# Fitting an antibody to a 4Fe-4S dicluster protein

The surface this antibody covers runs across helices and loops of a 4Fe-4S dicluster domain-containing protein from Bacillota. It mixes exposed hydrophobic side chains with several acidic ones. All structures and binding effects described here come from computer prediction, and none is a laboratory measurement.

Target sequence: MEKAKKFVYVSKKLCKGCGICIEFCPKKVFDWDAKGKSAAVRIEDCIGCGLCITYCPDFAIILDPDELPLIKKISGEE

Starting antibody Fv: VH: EVQLVESGGGLVQPGGSLRLSCAASGFTISDRNISWVRQAPGKGLEWVSVITLGGSTNYADSVKGRFTISRHNSKNTLYLQMNSLRAEDTAVYYCARQSYYLSVWGQGTTVTVSS VL: DIVMTQSPSFLSASVGDRVTITCRASQGVKDYLLAWYQQKPGKAPKLLIYAASNLQSGVPSRFSGSGSGTEFTLTISSLQPEDFATYYCQQLGPNFRITFGQGTKLEIK

Predicted starting complex, target first:
Amino acid sequence: MEKAKKFVYVSKKLCKGCGICIEFCPKKVFDWDAKGKSAAVRIEDCIGCGLCITYCPDFAIILDPDELPLIKKISGEE
Amino acid sequence: EVQLVESGGGLVQPGGSLRLSCAASGFTISDRNISWVRQAPGKGLEWVSVITLGGSTNYADSVKGRFTISRHNSKNTLYLQMNSLRAEDTAVYYCARQSYYLSVWGQGTTVTVSS
Amino acid sequence: DIVMTQSPSFLSASVGDRVTITCRASQGVKDYLLAWYQQKPGKAPKLLIYAASNLQSGVPSRFSGSGSGTEFTLTISSLQPEDFATYYCQQLGPNFRITFGQGTKLEIK
Repeated sequence: MEKAKKFVYVSKKLCKGCGICIEFCPKKVFDWDAKGKSAAVRIEDCIGCGLCITYCPDFAIILDPDELPLIKKISGEE
Repeated sequence: EVQLVESGGGLVQPGGSLRLSCAASGFTISDRNISWVRQAPGKGLEWVSVITLGGSTNYADSVKGRFTISRHNSKNTLYLQMNSLRAEDTAVYYCARQSYYLSVWGQGTTVTVSS
Repeated sequence: DIVMTQSPSFLSASVGDRVTITCRASQGVKDYLLAWYQQKPGKAPKLLIYAASNLQSGVPSRFSGSGSGTEFTLTISSLQPEDFATYYCQQLGPNFRITFGQGTKLEIK
């Protein structure tokens, strides 16, 4: 069984709304949500370049679904 | 079982070059961030370099311009190309799988830079 | 980079003692990016504590971590013979850069 094709997750609890991922994603995967946080709204356009995880000052973005339990635990989003 | 196994260490003269390998099993290296960490004899841990799952790289200032991290995805293998080696590069070199911390470490490979 | 300074650098203690190791950061560190490692001679480091206070699976409950901001502590409540090792704190910074404390060597008295 193959994993999901592409995966992008933004922790709303960790994200402080700096907008770096929205501004600099070369494929415009991210946009503002209603609360001023980043939302992954065009995941199908992600090329997996990793700029968002590298530059997110809050470490709020993951691209590997196997890390979802960890980010939810450390953020308190369980 | 998740494992990382380093190889390629040895004795090399100052100014020389060496390429380290880190073979991964039990996971796909392109799905994770992976770092090199080194430890000089009797000294503490020093982070050296990272390659992210997307292929972006970063380096400690002490090695930038001399070391290159890379990977060969079909071989599930990470590399560290070390050029212009100096005596202070003498260390055990570990590769480690990175999340918010370094959870899986290899056993290390020893690099000695000496005349 | 953020400088991590451990104290003490060396500690001599007896089995059964309570020991505390402190890690100070040169600027504030998010607690979920702070980890502690144990290293025995000739071996790779082993993760003990992640996100400042969470025990890694398989780590004895006598180990604990706490702190926030610029000061973090690792505590061993009752020292055992297998706990004589070197301990490192680690923070994860921007661009996935990592810094370690200089280490604390814990020796048998």

Numbering runs sequentially along each chain, and residues marked heavy or light belong to the antibody.

At the start, target F59 is surrounded by heavy Y100 and light L33, L92 and F96. Heavy Y100 and light Y32 hydrogen-bond to the backbone of target F59 and D58, respectively. Heavy R32 forms salt bridges with target D64 and E67, and light K30 with target D58. Each round mutates the running best, initially this design.

## Round 1: heavy N33F, heavy L53D and light N95P

Should I expect these mutations to leave binding intact, or change it? They are predicted to leave it intact, so the starting design stays.

Heavy F33 rests against target I53, which the asparagine only grazed. Heavy D53 gives up the leucine's hydrophobic contacts with target I53 and L63. Light P95, which has no backbone NH, keeps touching target Y55 but loses the backbone hydrogen bond to T54. Gains and losses may cancel.

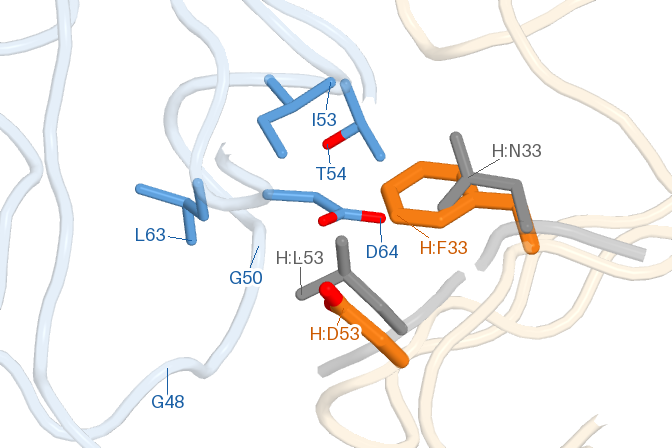
Heavy L53D and N33F near target I53, T54 and L63, with old side chains gray, new ones orange and target residues blue. Each close-up shows one of several predicted models, with close polar atoms joined by dashes; the text counts only contacts that most of the models share.

## Round 2: heavy S56T, light Y50F and light L92H

Would these mutations make the binder better? Probably not; predicted binding is far worse, and they are dropped.

The variant has no reliable placement, so only the old contacts offer clues. Heavy S56 skims target C49, L51 and T54, while light Y50, in the framework, lies along target L70, K73 and I74. Light L92H puts a polar ring where leucine meets target F59. That is a plausible culprit, though not an isolated one.

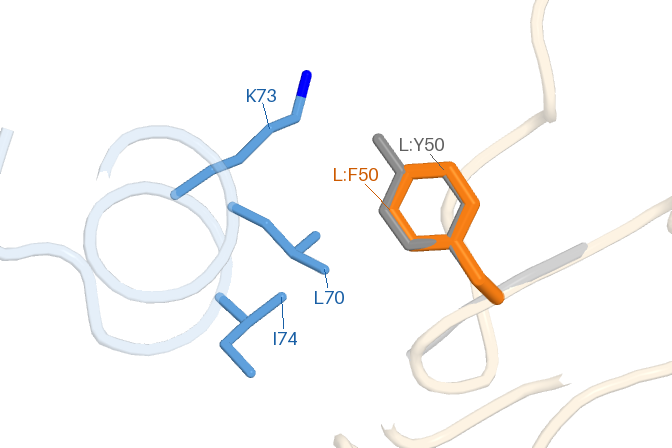
Light Y50F, laid onto the earlier pose, beside target L70, K73 and I74.

## Round 3: heavy Y100D and light K30H

Does this pair bring about stronger binding than that of the running best? No, predicted binding weakens sharply, and neither is kept.

No dependable complex emerges. Heavy Y100, in CDR-H3, spans target F59, L70 and I74, and a short, charged aspartate is ill suited to that greasy surface. A mostly neutral histidine at light 30 would also weaken the salt bridge to target D58. Either could contribute.

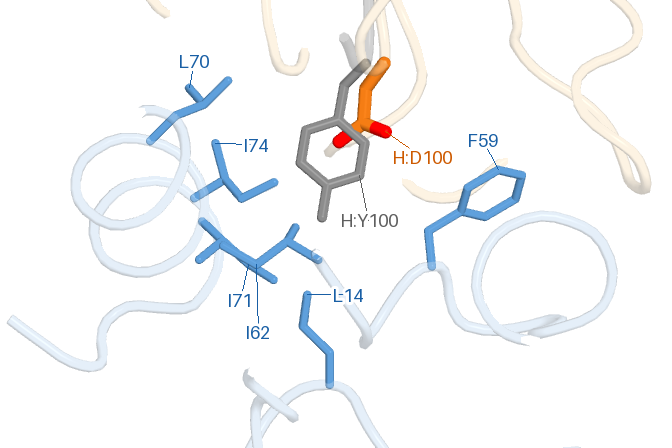
Heavy Y100D, overlaid on the earlier pose, among target F59, L70, I71 and I74.

## Round 4: heavy S56Y, light Y32Q and light N54D

Do these mutations undermine what the running best already does well? Yes, severely, according to the prediction, and they are set aside.

The antibody's position becomes uncertain. Light Y32, in CDR-L1, lies against target L14 and I74 while bonding to the D58 backbone, and glutamine lacks its broad ring. That loss may matter more than the changes at heavy S56 and light N54, which only brush the target, but the effects cannot be separated.

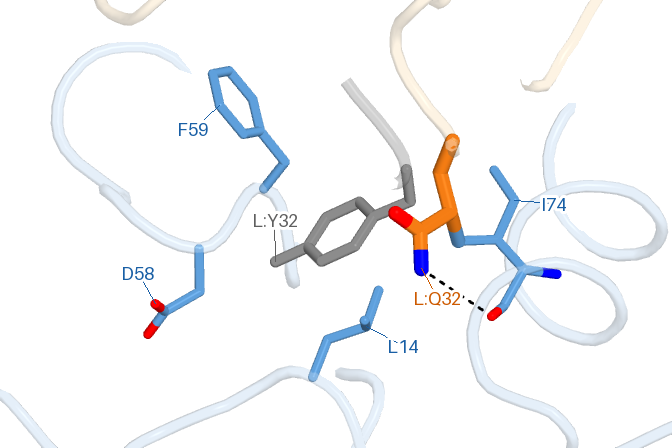
Light Y32Q with target L14, D58, F59 and I74.

## Round 5: light N95D

Is light N95D expected to increase affinity for the target? No; no change is expected, and it is not adopted.

This CDR-L3 residue loses its backbone hydrogen bond with target T54 and its contact with Y55, leaving the aspartate just skimming T54. Those interactions therefore seem dispensable, consistent with round 1.

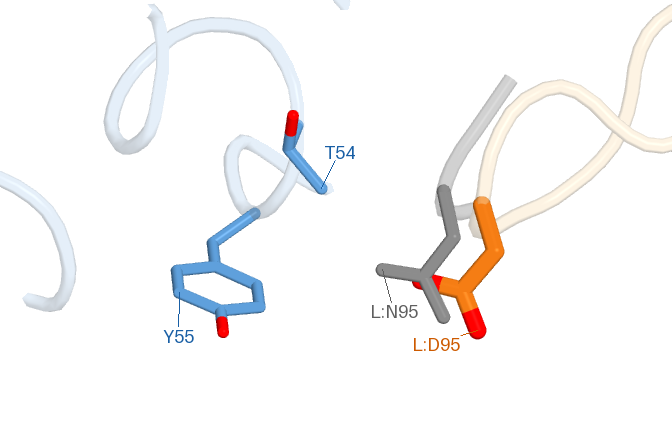
Light N95D beside target T54 and Y55.

## Round 6: heavy G54Y, heavy S56L and light Y32L

Should I expect these mutations to preserve binding, or change it? They change predicted binding greatly for the worse and are discarded.

The variant finds no convincing position. Heavy G54, in CDR-H2, sits beside the target's G48–G50 loop, where a tyrosine may not fit. Leucine adds bulk at heavy 56, and at light 32 it cannot supply the tyrosine's hydroxyl. No single cause is established.

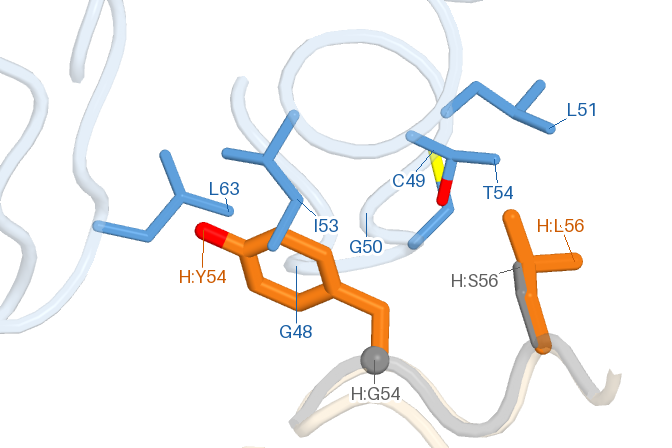
Heavy G54Y and S56L, placed on the earlier pose, near target G48, C49, G50, L51 and T54.

## Round 7: heavy S56I and light N54M

Would this pair make the binder better? Probably, yes. Predicted binding improves, and both mutations enter the running best.

Heavy I56 settles against target L51 and T54, which serine hardly reached. Light M54, in CDR-L2, extends onto target K73 and I74, where asparagine only brushed K73. Heavy Y100 also gains target I71, and light Y50 hydrogen-bonds to target K73. Turning loose polar contacts into hydrophobic packing probably helps, though the credit belongs to the pair.

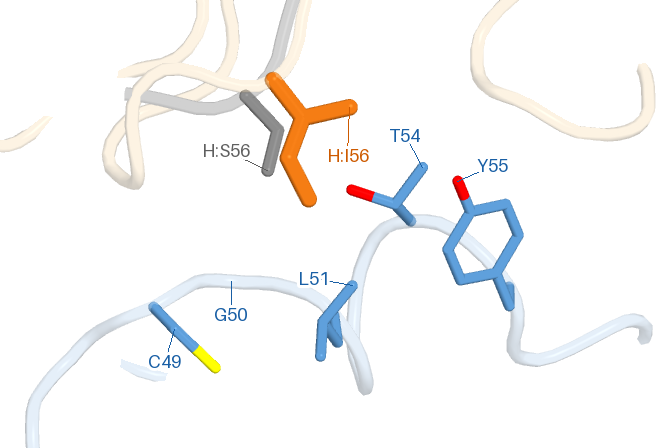
Heavy S56I facing target G50, L51, T54 and Y55.

## Round 8: light L92Y

Does light L92Y bring about stronger binding than that of the running best? No, modelled binding is much weaker, so leucine stays.

This mutation alone leaves the complex without a trustworthy arrangement. Light L92 touches target F59, and the larger tyrosine may crowd it. Histidine here also accompanied a large decline in round 2, suggesting that the site tolerates polar rings poorly.

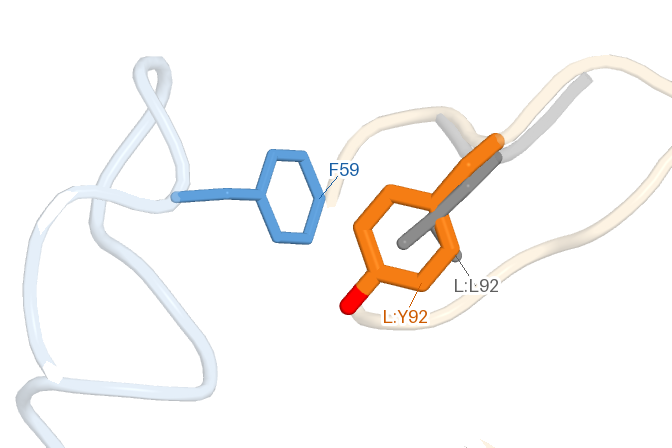
Light L92Y, superposed on the earlier pose, next to target F59.

## Round 9: heavy R32K

Does heavy R32K undermine what the running best already does well? No, it builds on it with a large predicted gain and is carried forward.

In CDR-H1, arginine forms salt bridges with target D64 and E67. Lysine keeps D64 but exchanges E67 for D66. Its compact charged tip may suit the two aspartates better, although the contacts alone do not explain so large a gain.

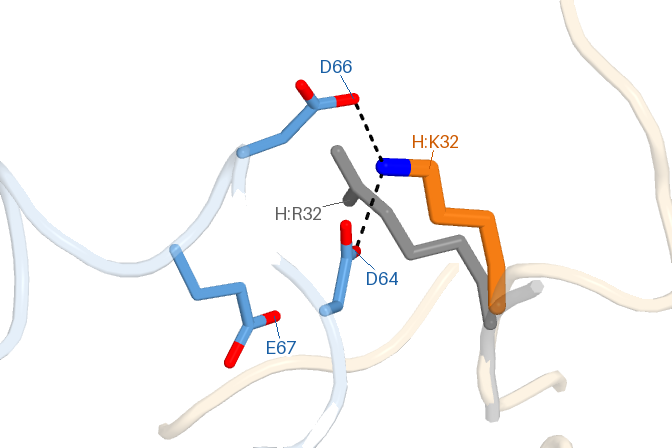
Heavy R32K with target D64, D66 and E67.

## Round 10: heavy G54Q, heavy Y100I and light Y32A

Are these mutations expected to increase affinity? No; a steep decrease is expected, and the running best stands.

The antibody sits differently, with heavy Q54 now meeting target K6 and I47. Heavy I100 touches target F59 and E67 and bonds to E67 through its backbone, but loses L70, I71, I74 and the bond to F59. Light A32 touches target F59 in place of L14, I74 and D58. The two tyrosines may help hold the original orientation.

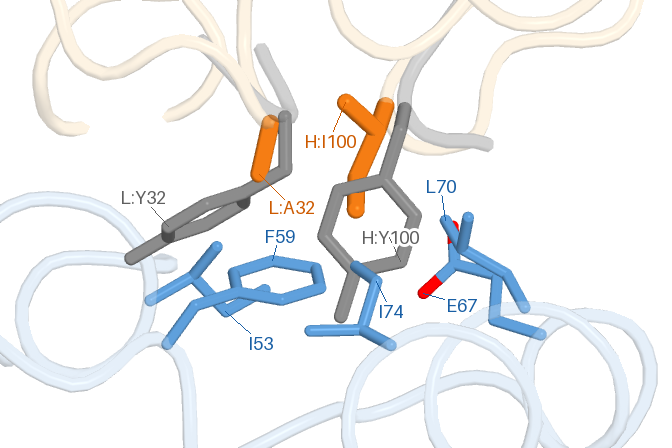
Heavy Y100I and light Y32A near target F59, E67, L70 and I74, with the old binder laid onto the new pose.

## Round 11: light L33G

Should I expect light L33G to leave binding intact, or change it? It changes predicted binding for the worse and is not kept.

Glycine removes the leucine's contact with target F59. Light K30 and Y32 pick up contacts with that ring, apparently without compensating, and heavy Y100 loses target I71. Lost hydrophobic cover and a floppier CDR-L1 are both plausible reasons.

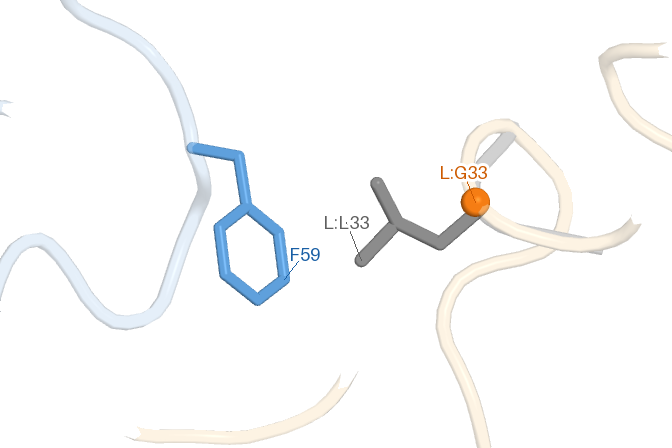
Light L33G beside target F59.

## Round 12: heavy N33D and heavy I56V

Would this pair make the binder better? Probably not; it looks worse in prediction and is dropped.

The shorter heavy V56 retains target T54 but loses G50 and L51. Heavy D33 grazes target I53 as asparagine did, but now places a charge beside a hydrophobic residue. The contacts do not settle which mutation is responsible.

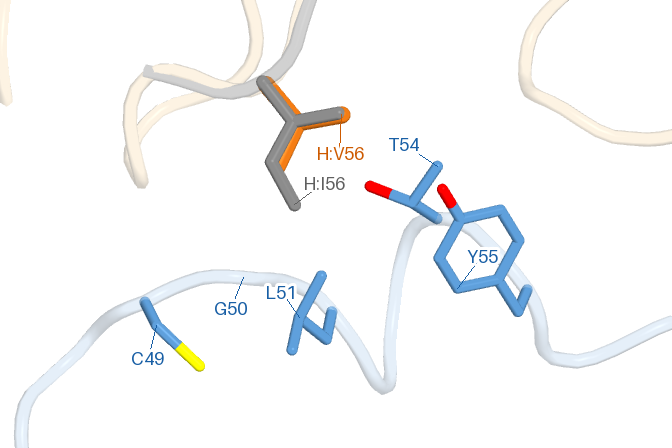
Heavy I56V opposite target G50, L51 and T54.

## Round 13: heavy L53I and light Y50L

Does this pair bring about stronger binding than that of the running best? No; predicted binding matches it, and neither mutation is adopted.

Heavy I53 preserves the leucine's contacts with target I53 and L63. Light L50 loses the hydrogen bond to target K73 and draws back from L70 and I74, while heavy S99 gains target E67. The framework tyrosine appears less essential than its contacts suggest.

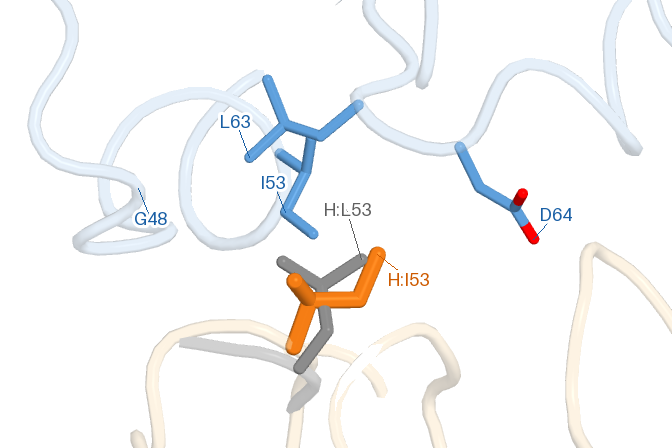
Heavy L53I near target I53 and L63.

## Round 14: heavy Y101F, light P94L and light N95H

Do these mutations undermine what the running best already does well? No, they are predicted to improve on it, and all three are carried forward.

Light L94 reaches target P57, whereas proline only brushed F59. Light H95 keeps target Y55 without the backbone bond to T54, and heavy F101 keeps target L70 despite shedding its hydroxyl. The new hydrophobic contact with P57 is a reasonable explanation, but it is not tested alone.

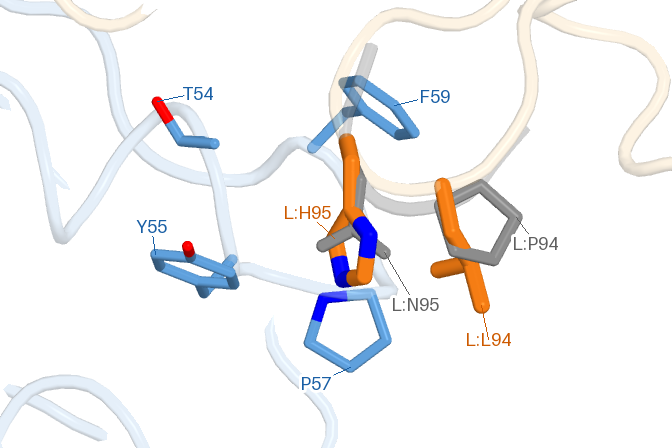
Light N95H and P94L alongside target T54, Y55, P57 and F59.

## Round 15: heavy G54P and light L33H

Is this pair expected to increase affinity? No; a large decrease is expected, and both are discarded.

Heavy P54 presses against target C49, G50 and I53, closer than glycine sat. Its neighbours pull away: heavy L53 loses target I53, and heavy I56 loses target L51 and T54. Proline may distort CDR-H2. Light H33 still touches target F59, but is more polar than leucine and may share the blame.

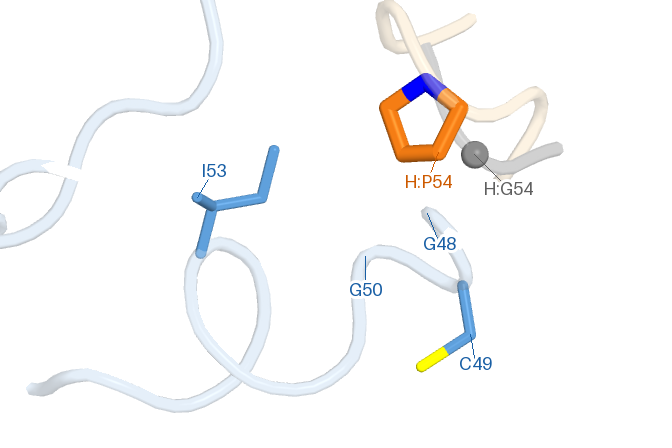
Heavy G54P against target G48, C49, G50 and I53.

## Round 16: heavy D31E

Should I expect heavy D31E to leave binding intact, or change it? Predicted binding stays intact, and the running best is unchanged.

Both acids only skim target D64. Lengthening this peripheral CDR-H1 side chain keeps its charge and creates no firm contact.

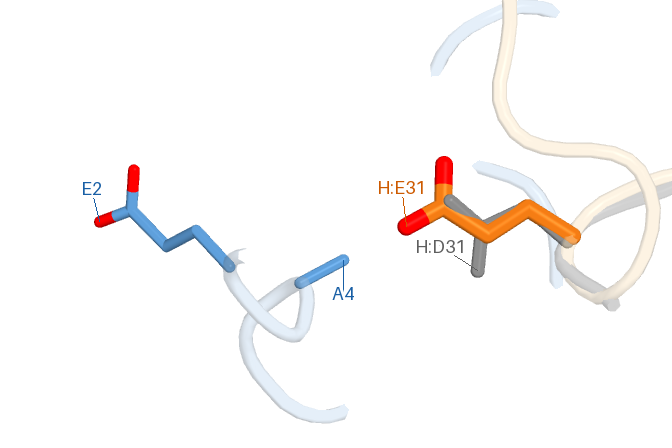
Heavy D31E with target E2 and A4.

## Round 17: heavy I56W

Would heavy I56W make the binder better? Probably not; predicted binding looks unchanged, so isoleucine remains.

Tryptophan touches target T54 but loses G50 and L51. Valine lost the same contacts in round 12, so that loss need not be costly in itself. The large ring may compensate, or heavy N33D may have caused the earlier decline.

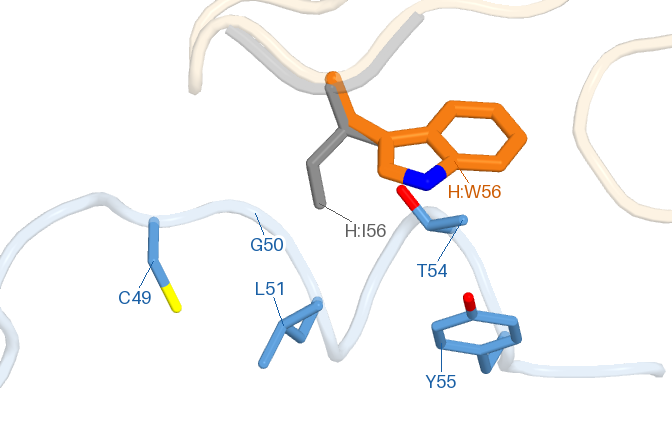
Heavy I56W near target G50, L51, T54 and Y55.

## What this target wants

The best design overall comes from round 14 and is predicted to bind far better than the start, with a confidently modelled interface. It carries heavy R32K, S56I and Y101F, and light N54M, P94L and N95H.

Final sequence: VH: EVQLVESGGGLVQPGGSLRLSCAASGFTISDKNISWVRQAPGKGLEWVSVITLGGITNYADSVKGRFTISRHNSKNTLYLQMNSLRAEDTAVYYCARQSYFLSVWGQGTTVTVSS VL: DIVMTQSPSFLSASVGDRVTITCRASQGVKDYLLAWYQQKPGKAPKLLIYAASMLQSGVPSRFSGSGSGTEFTLTISSLQPEDFATYYCQQLGLHFRITFGQGTKLEIK

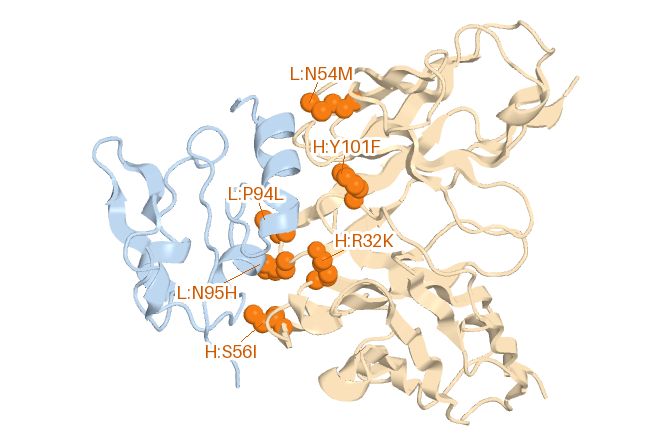
The final complex, with the target pale blue, the binder pale orange and side chains that differ from the start as orange spheres.

The predictions favor a close hydrophobic enclosure around target F59, using leucines at light 33 and 92 alongside light F96. They also favor tyrosines at heavy 100 and light 32, which combine hydrophobic contact with hydrogen bonds to the target backbone. Every variant replacing either fares much worse, though always with other mutations present.

At target D64 and D66, the predictions prefer lysine to arginine at heavy 32. Around the edges they favor hydrophobic reach, introduced in combinations: heavy I56 toward target L51 and T54, light M54 toward target K73 and I74, and light L94 toward target P57. Heavy 31 and light 95 tolerate the replacements tried.

The predictions argue against tyrosine at light 92 and glycine at light 33. Less directly, they argue against histidine at either position, and against replacing heavy G54 beside the target's G48–G50 loop.